# Reshaping a minibinder against a helical DUF4124 surface

Consider one arginine, projecting from a helix of a DUF4124 domain-containing protein from Gammaproteobacteria. That protein was our target, and in the starting model the arginine met aspartates on the first helix of a 71-residue minibinder. Every structure and binding effect described here was inferred by computation, and none was measured.

Target sequence: MYKTKAIKRLSLLLTISLFSVHALAQHVYYRYLNEEGVKVLGQSIPPEYAQAGYEVLNASGQVIKVVPPAPSDEDIARNAAEREIQQIYARLKRRYSAAEDIEDAKHRRLKNIDTNIAILNGNISGLKREINKQMSKAADFERRGVNIPKQLLDKLDNTRAELAVAEEILAIREKEYQEVIAKYDQDKALFEKGRALEKNTRAKFE

Starting binder: SDSEESKLIIKLLLLQAEVDKAIDNPDDEEAKAAVAATFAILGEQAKDFAGDPIIQTLVSNLEDQLAQANS

This is the structural model for those sequences.
Amino acid sequence: MYKTKAIKRLSLLLTISLFSVHALAQHVYYRYLNEEGVKVLGQSIPPEYAQAGYEVLNASGQVIKVVPPAPSDEDIARNAAEREIQQIYARLKRRYSAAEDIEDAKHRRLKNIDTNIAILNGNISGLKREINKQMSKAADFERRGVNIPKQLLDKLDNTRAELAVAEEILAIREKEYQEVIAKYDQDKALFEKGRALEKNTRAKFE
Amino acid sequence: SDSEESKLIIKLLLLQAEVDKAIDNPDDEEAKAAVAATFAILGEQAKDFAGDPIIQTLVSNLEDQLAQANS
Repeated sequence: MYKTKAIKRLSLLLTISLFSVHALAQHVYYRYLNEEGVKVLGQSIPPEYAQAGYEVLNASGQVIKVVPPAPSDEDIARNAAEREIQQIYARLKRRYSAAEDIEDAKHRRLKNIDTNIAILNGNISGLKREINKQMSKAADFERRGVNIPKQLLDKLDNTRAELAVAEEILAIREKEYQEVIAKYDQDKALFEKGRALEKNTRAKFE
Repeated sequence: SDSEESKLIIKLLLLQAEVDKAIDNPDDEEAKAAVAATFAILGEQAKDFAGDPIIQTLVSNLEDQLAQANS
């Protein structure tokens, strides 16, 4: 009983020792910068120094791996922003050949909105005049002590409903005018940034 | 008459706003089909107003915008 437990523990320890010997025979060294910026060589790398990059060396001192510095938080944020700009630029290029085409599209759409606003204002003015005419007729009936005809009250309600719809559309188009400026100006700016990023990439590889 | 003209103008202006949204969202095939179908109806109604420069301007603008949405 005691010898059997000792043999199993010794066999387990031998297995661990043989595994440990094999691990030591394959041991590597790490060359990294310490807190003072001095290159040091060690059998392990403290986690706080790994972020600045390091080298892995074999037992004969040959560099077998170079681990570059981790990107900074600023690098990560910049790279993400540039990828987003590139994705937007690719979408915009399907629709526009140049930034000037975006400006032209903006002006055409603003002109259409201006035309619609002018037409709506004319229509609204006409509806307001009709309401005033109908209200004057209703007031004349009341002054004479005669009931206002139901047909006149129904016409007034219908004209007021038309006015409410026209005024709602006017408000939508006036809000859209500002939104169109902001959208197209942003698209033009992103198109120009994406074009500059593309040009810089080509210049790097020439 | 003036009432029927005003109602058609309002409908054409509402449609133009919807076509503008469809141009901005070109992957929304359902919206593009809906605005084209609505224009087919309103375009027929606009034939009764062939001499109306406001209605004809709105129809012409819608034709151009719908062509842009489908290109």

The arginine was the target's Arg109. All mutations were made in the binder, and each mutant was compared with the best design so far, the incumbent.

## 1. Gln65 to Ser

Gln65, on helix 3, only grazed the target's Asn112. In the serine mutant, predicted recognition of the target was intact, and the starting design remained the incumbent. Serine grazed the same residue, while the binder's Gln16 lost its hydrogen bond to target Asn116 at no apparent net cost.

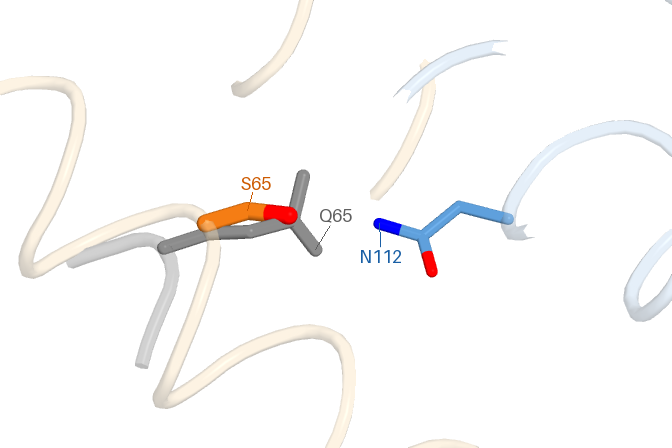
Gln65 to Ser beside target Asn112, with the old side chain gray, the new one orange and target residues blue. Only one of the repeated predictions is pictured each time, with dashes for its possible hydrogen bonds; the text goes by what most predictions agree on, which may be fewer bonds.

## 2. Asp20 to Asn and Gln45 to Leu

Asp20, on helix 1, lay against target Arg109 and formed salt bridges with it and Arg173. Gln45, on helix 2, had no consistent target partner. This mutant behaved as a compromised binder in the predictions and was dropped. It could not be placed reliably on the target. The lost charge was the likelier cause, although this pair alone could not establish that.

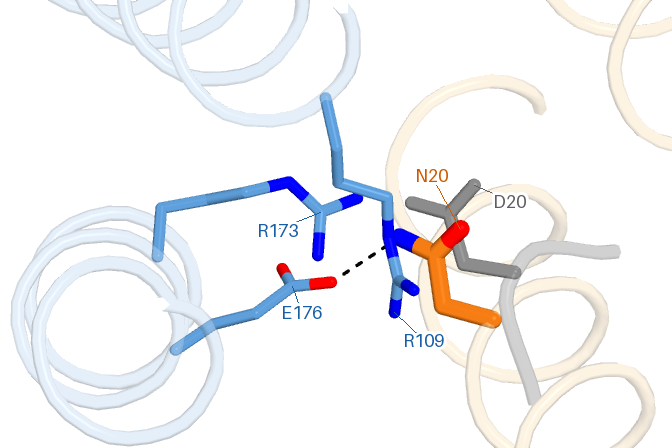
Asp20 to Asn with target Arg109, Arg173 and Glu176.

## 3. Ser6 to Asn and Asp24 to Ala

At opposite ends of helix 1, Ser6 hydrogen-bonded to target Asn123, and Asp24 formed salt bridges with target Arg109 and Lys183. The pair amounted to a predicted downgrade to binding and was discarded. No dependable binding arrangement emerged. Either mutation could have disrupted a polar anchor.

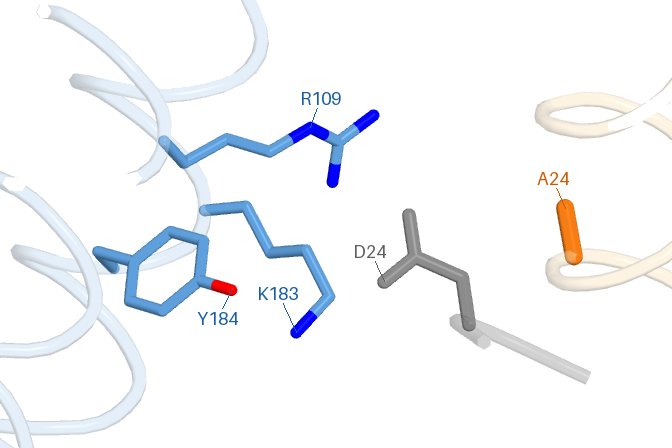
Asp24 to Ala with target Arg109, Lys183 and Tyr184.

## 4. Gln65 to Tyr

Back on helix 3, the glutamine that brushed target Asn112 became aromatic. Introduced into the incumbent, tyrosine produced a computed loss in binding and was not kept. The complex became uncertain. Since serine had been tolerated, the ring's bulk was a plausible problem.

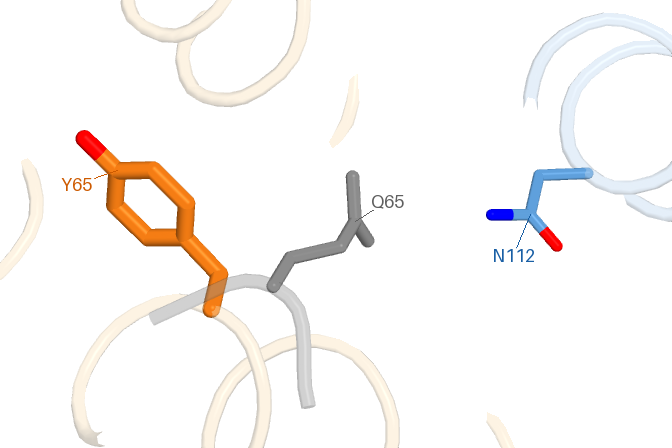
Gln65 to Tyr beside target Asn112.

## 5. Asp20 to Asn

Now Asp20 changed alone. Besides pairing with target Arg109 and Arg173, it sat near the like charge of target Glu176. Predicted recognition was poorer in this mutant, and the incumbent stayed. The binder's placement was again unresolved. Asparagine has nearly the same shape but no charge, so attraction to the arginines probably outweighed any repulsion from the glutamate.

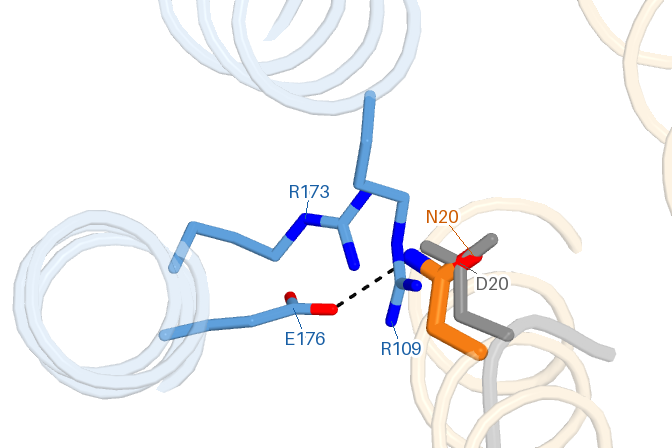
Asp20 to Asn among target Arg109, Arg173 and Glu176.

## 6. Gln68 to Glu

Gln68, near the end of helix 3, made no lasting contact with the target. The mutant behaved as an improved binder in the modelling and became the incumbent. Glu68 lightly touched target Arg95, Tyr96, Ala105, Arg108 and Tyr184. Such faint contacts explained little, but a negative charge plausibly suited the nearby arginines.

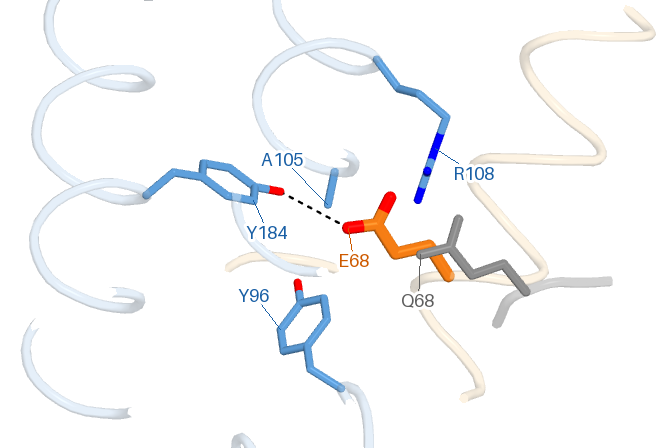
Gln68 to Glu with target Tyr96, Ala105, Arg108 and Tyr184.

## 7. Ile10 to Leu

Ile10, on helix 1, rested against target Glu162 and Val165. Leucine was a predicted upgrade to binding and was carried forward with Glu68. It nestled against target Val165, Ala166 and Ile169. Moving the side chain's branch one carbon outward may have fitted this nonpolar patch better in this design.

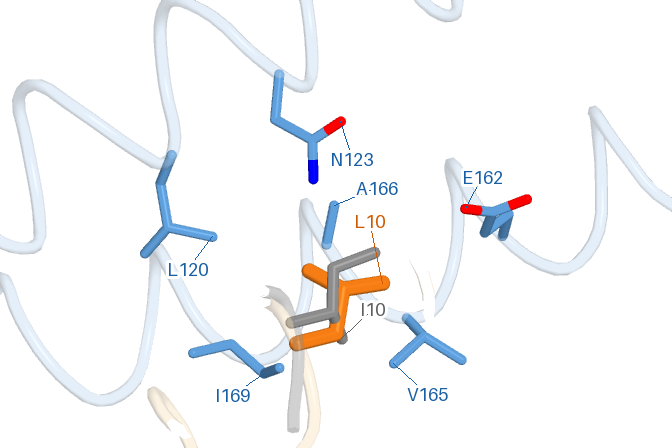
Ile10 to Leu with target residues including Glu162, Val165, Ala166 and Ile169.

## 8. Pro26 to Asn

Pro26, in the loop after helix 1, skimmed target Arg95. Placed in the incumbent, asparagine produced a modelled loss in binding and was rejected. Asn26 found no stable partner, and the binder's Ile23 lost its backbone hydrogen bond to Arg95. Proline's rigidity may have held that stretch of backbone in position.

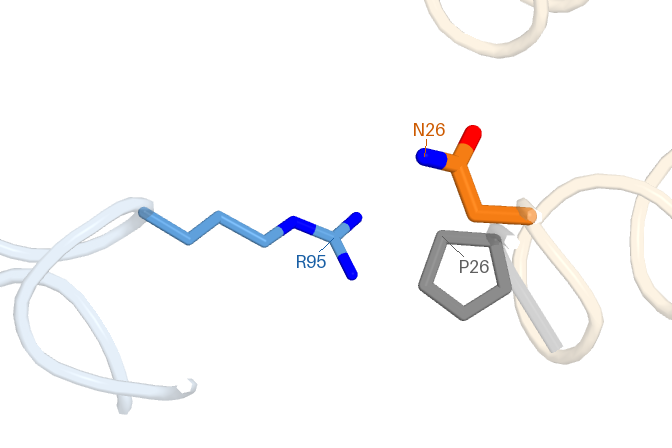
Pro26 to Asn beside target Arg95.

## 9. Leu10 to Trp

Leu10 sat against target Val165, Ala166 and Ile169. In the tryptophan mutant, predicted recognition was far poorer, so leucine stayed. There was no trustworthy complex to inspect, but the double ring was probably too large for the space.

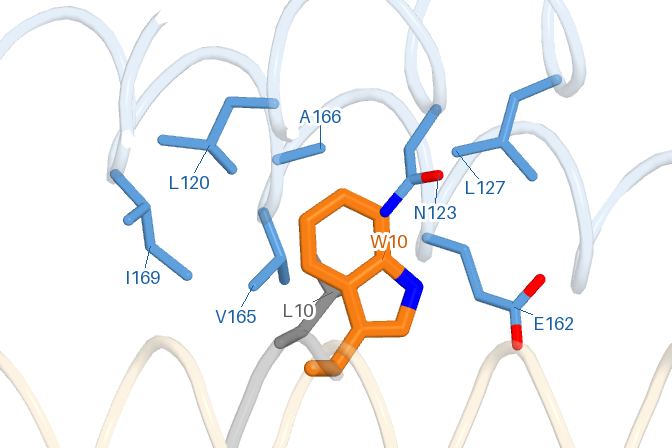
Leu10 to Trp with target residues including Leu120, Val165, Ala166 and Ile169.

## 10. Leu10 to Phe and Gln16 to Trp

Leu10 occupied that same patch, while Gln16, further along helix 1, hydrogen-bonded to target Asn116. The mutant was predicted to behave as a severely compromised binder and was set aside. Its position on the target was unsettled. Crowding at position 10 would fit the previous result, but the added bulk or altered hydrogen bonding at position 16 could also have been responsible.

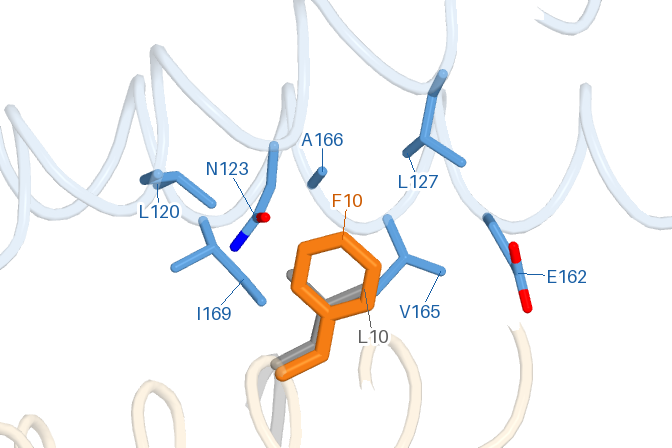
Leu10 to Phe with target residues including Leu120, Val165, Ala166 and Ile169.

## 11. Ile54 to Val

Ile54, on helix 3, leaned on target Ile119. Valine counted as a neutral mutation for computed binding, and the incumbent was unchanged. It still reached Ile119, suggesting that isoleucine's extra carbon contributed little.

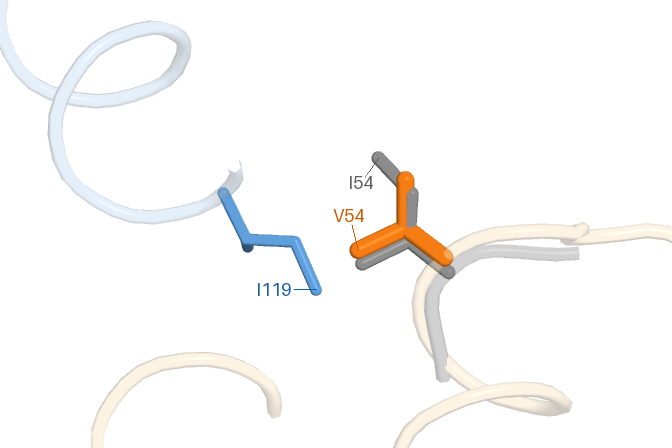
Ile54 to Val beside target Ile119.

## 12. Ile9 to Tyr

Ile9, on helix 1, made glancing contact with target Ile119 and Asn123. Introducing tyrosine produced a predicted loss in binding, so isoleucine was retained. Tyr9 brushed only Asn123. The ring may have fitted awkwardly, though so small a change in contacts did not explain the result.

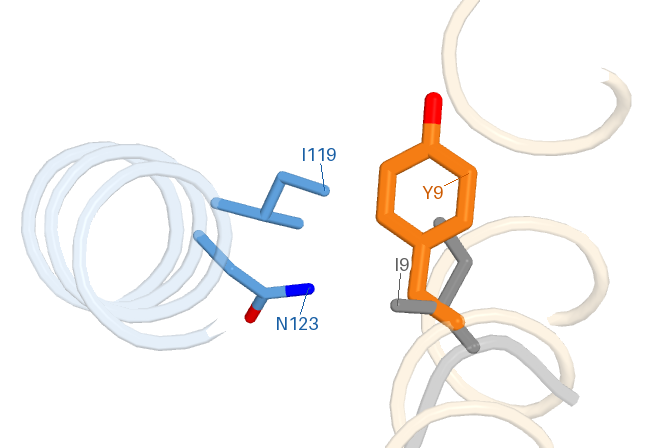
Ile9 to Tyr with target Ile119 and Asn123.

## 13. Asp24 to Glu

In the incumbent, Asp24 formed a salt bridge with target Arg109 and lay against target Lys183. In the glutamate mutant, modelled recognition was poorer, and aspartate stayed. Glu24 rested on target Lys183 and Tyr184 without the salt bridge. The charge was the same, so the longer side chain had probably carried it out of position.

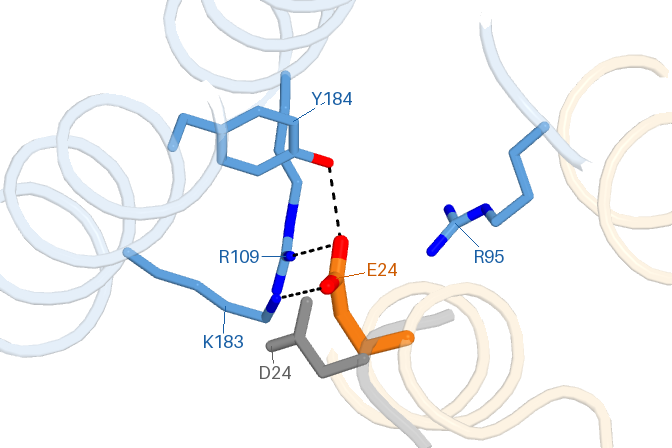
Asp24 to Glu with target Arg95, Arg109, Lys183 and Tyr184.

## 14. Leu14 to Glu and Ile23 to Trp

On helix 1, Leu14 pressed against target Ile169, and the backbone of Ile23 hydrogen-bonded to target Arg95. This mutant behaved as a weaker binder in the calculations and was dropped. Both new residues merely grazed those partners. The binder's Leu10 also lost its packing with Ile169, although its Leu13 gained packing with target Ile119. A charge beside a nonpolar patch and the missing hydrogen bond were both plausible causes.

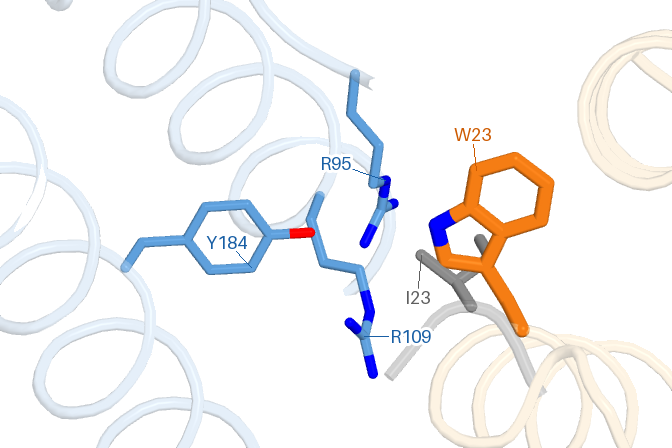
Ile23 to Trp with target Arg95, Arg109 and Tyr184.

## 15. Leu13 to Ala and Ala17 to Ile

Leu13 contacted target Asn116 and Leu120, and Ala17, a turn further along helix 1, contacted target Arg173. Together the mutations were a large predicted upgrade to binding, and both entered the incumbent. Ala13 kept the contact with Leu120, Ile17 reached target Ile172 as well as Arg173, and the binder's Lys7 gained a backbone hydrogen bond to target Glu162. Shifting bulk along the helix may have seated it better, but neither mutation was tested alone.

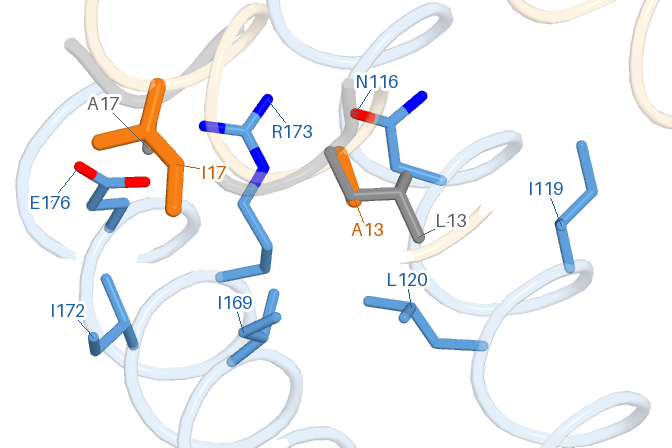
Leu13 to Ala and Ala17 to Ile with target residues including Asn116, Leu120, Ile172 and Arg173.

## 16. Leu10 to Ile and Thr57 to Val

Leu10 now lay against target Glu162, Val165, Ala166 and Ile169, while Thr57, on helix 3, skimmed target Thr115 and Ile119. The pair produced no net change in predicted binding, and the incumbent stood. Ile10 no longer packed against Ile169, Val57 kept the same light contacts, and the binder's Asn61 settled against target Asn112. A gain on helix 3 may have offset a loss at position 10, or leucine may have mattered less in this background.

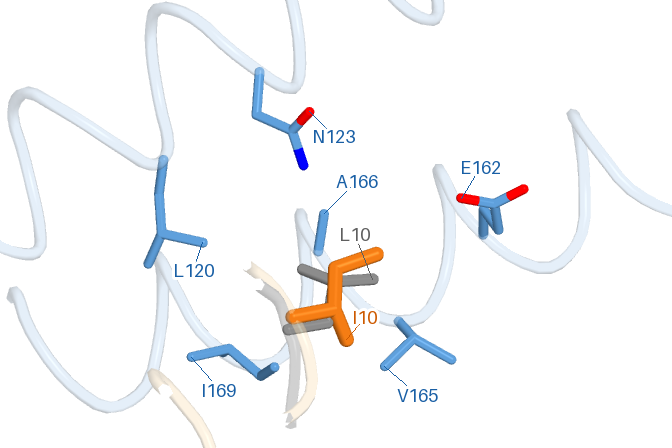
Leu10 to Ile with target residues including Glu162, Val165, Ala166 and Ile169.

## What this target wants from a binder

The best design was mutant 15, predicted to bind far better than the start. It carried Ile10 to Leu, Leu13 to Ala, Ala17 to Ile and Gln68 to Glu, and its interface was modelled with confidence.

Final binder: SDSEESKLILKLALLQIEVDKAIDNPDDEEAKAAVAATFAILGEQAKDFAGDPIIQTLVSNLEDQLAEANS

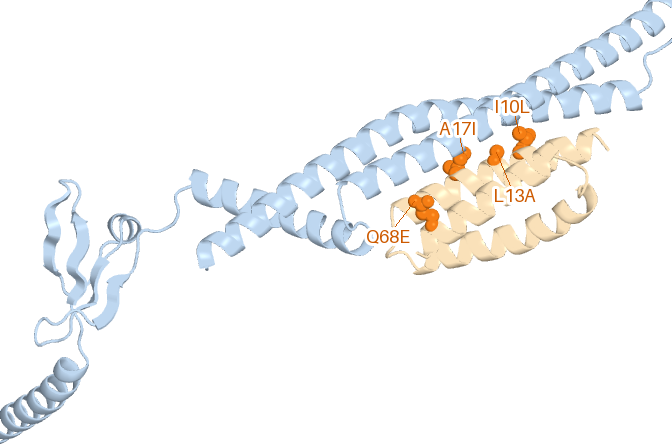
The whole final complex, with the target pale blue, the binder pale orange and side chains that differ from the start as orange spheres.

So what did the predictions favor? First, acidic side chains facing the target's basic ones. In the final model, Asp20 formed salt bridges with target Arg109 and Arg173, Asp24 with Arg109 and Lys183, and Glu68 with Arg108.

Second, they favored aliphatic side chains of suitable size. Leu10 covered the target's patch around Val165, Ala166 and Ile169, and a small Ala13 against target Leu120 went with a larger Ile17 against target Ile172 and Arg173. On helix 3, Leu58 and either isoleucine or valine at position 54 met target Ile119. Hydrogen bonds secured the ends of helix 1: Ser6 to target Asn123 and Glu162, and backbone bonds from Lys7 to Glu162 and from Ile23 to Arg95, the latter perhaps supported by the binder's Pro26.

Finally, the predictions argued against neutralizing Asp20, lengthening Asp24, replacing Pro26 with asparagine, or placing large aromatic rings at binder positions 9, 10 and 65. Asparagine at 6, glutamate at 14, tryptophan at 16 or 23 and alanine at 24 were also suspect, though each appeared only alongside another mutation.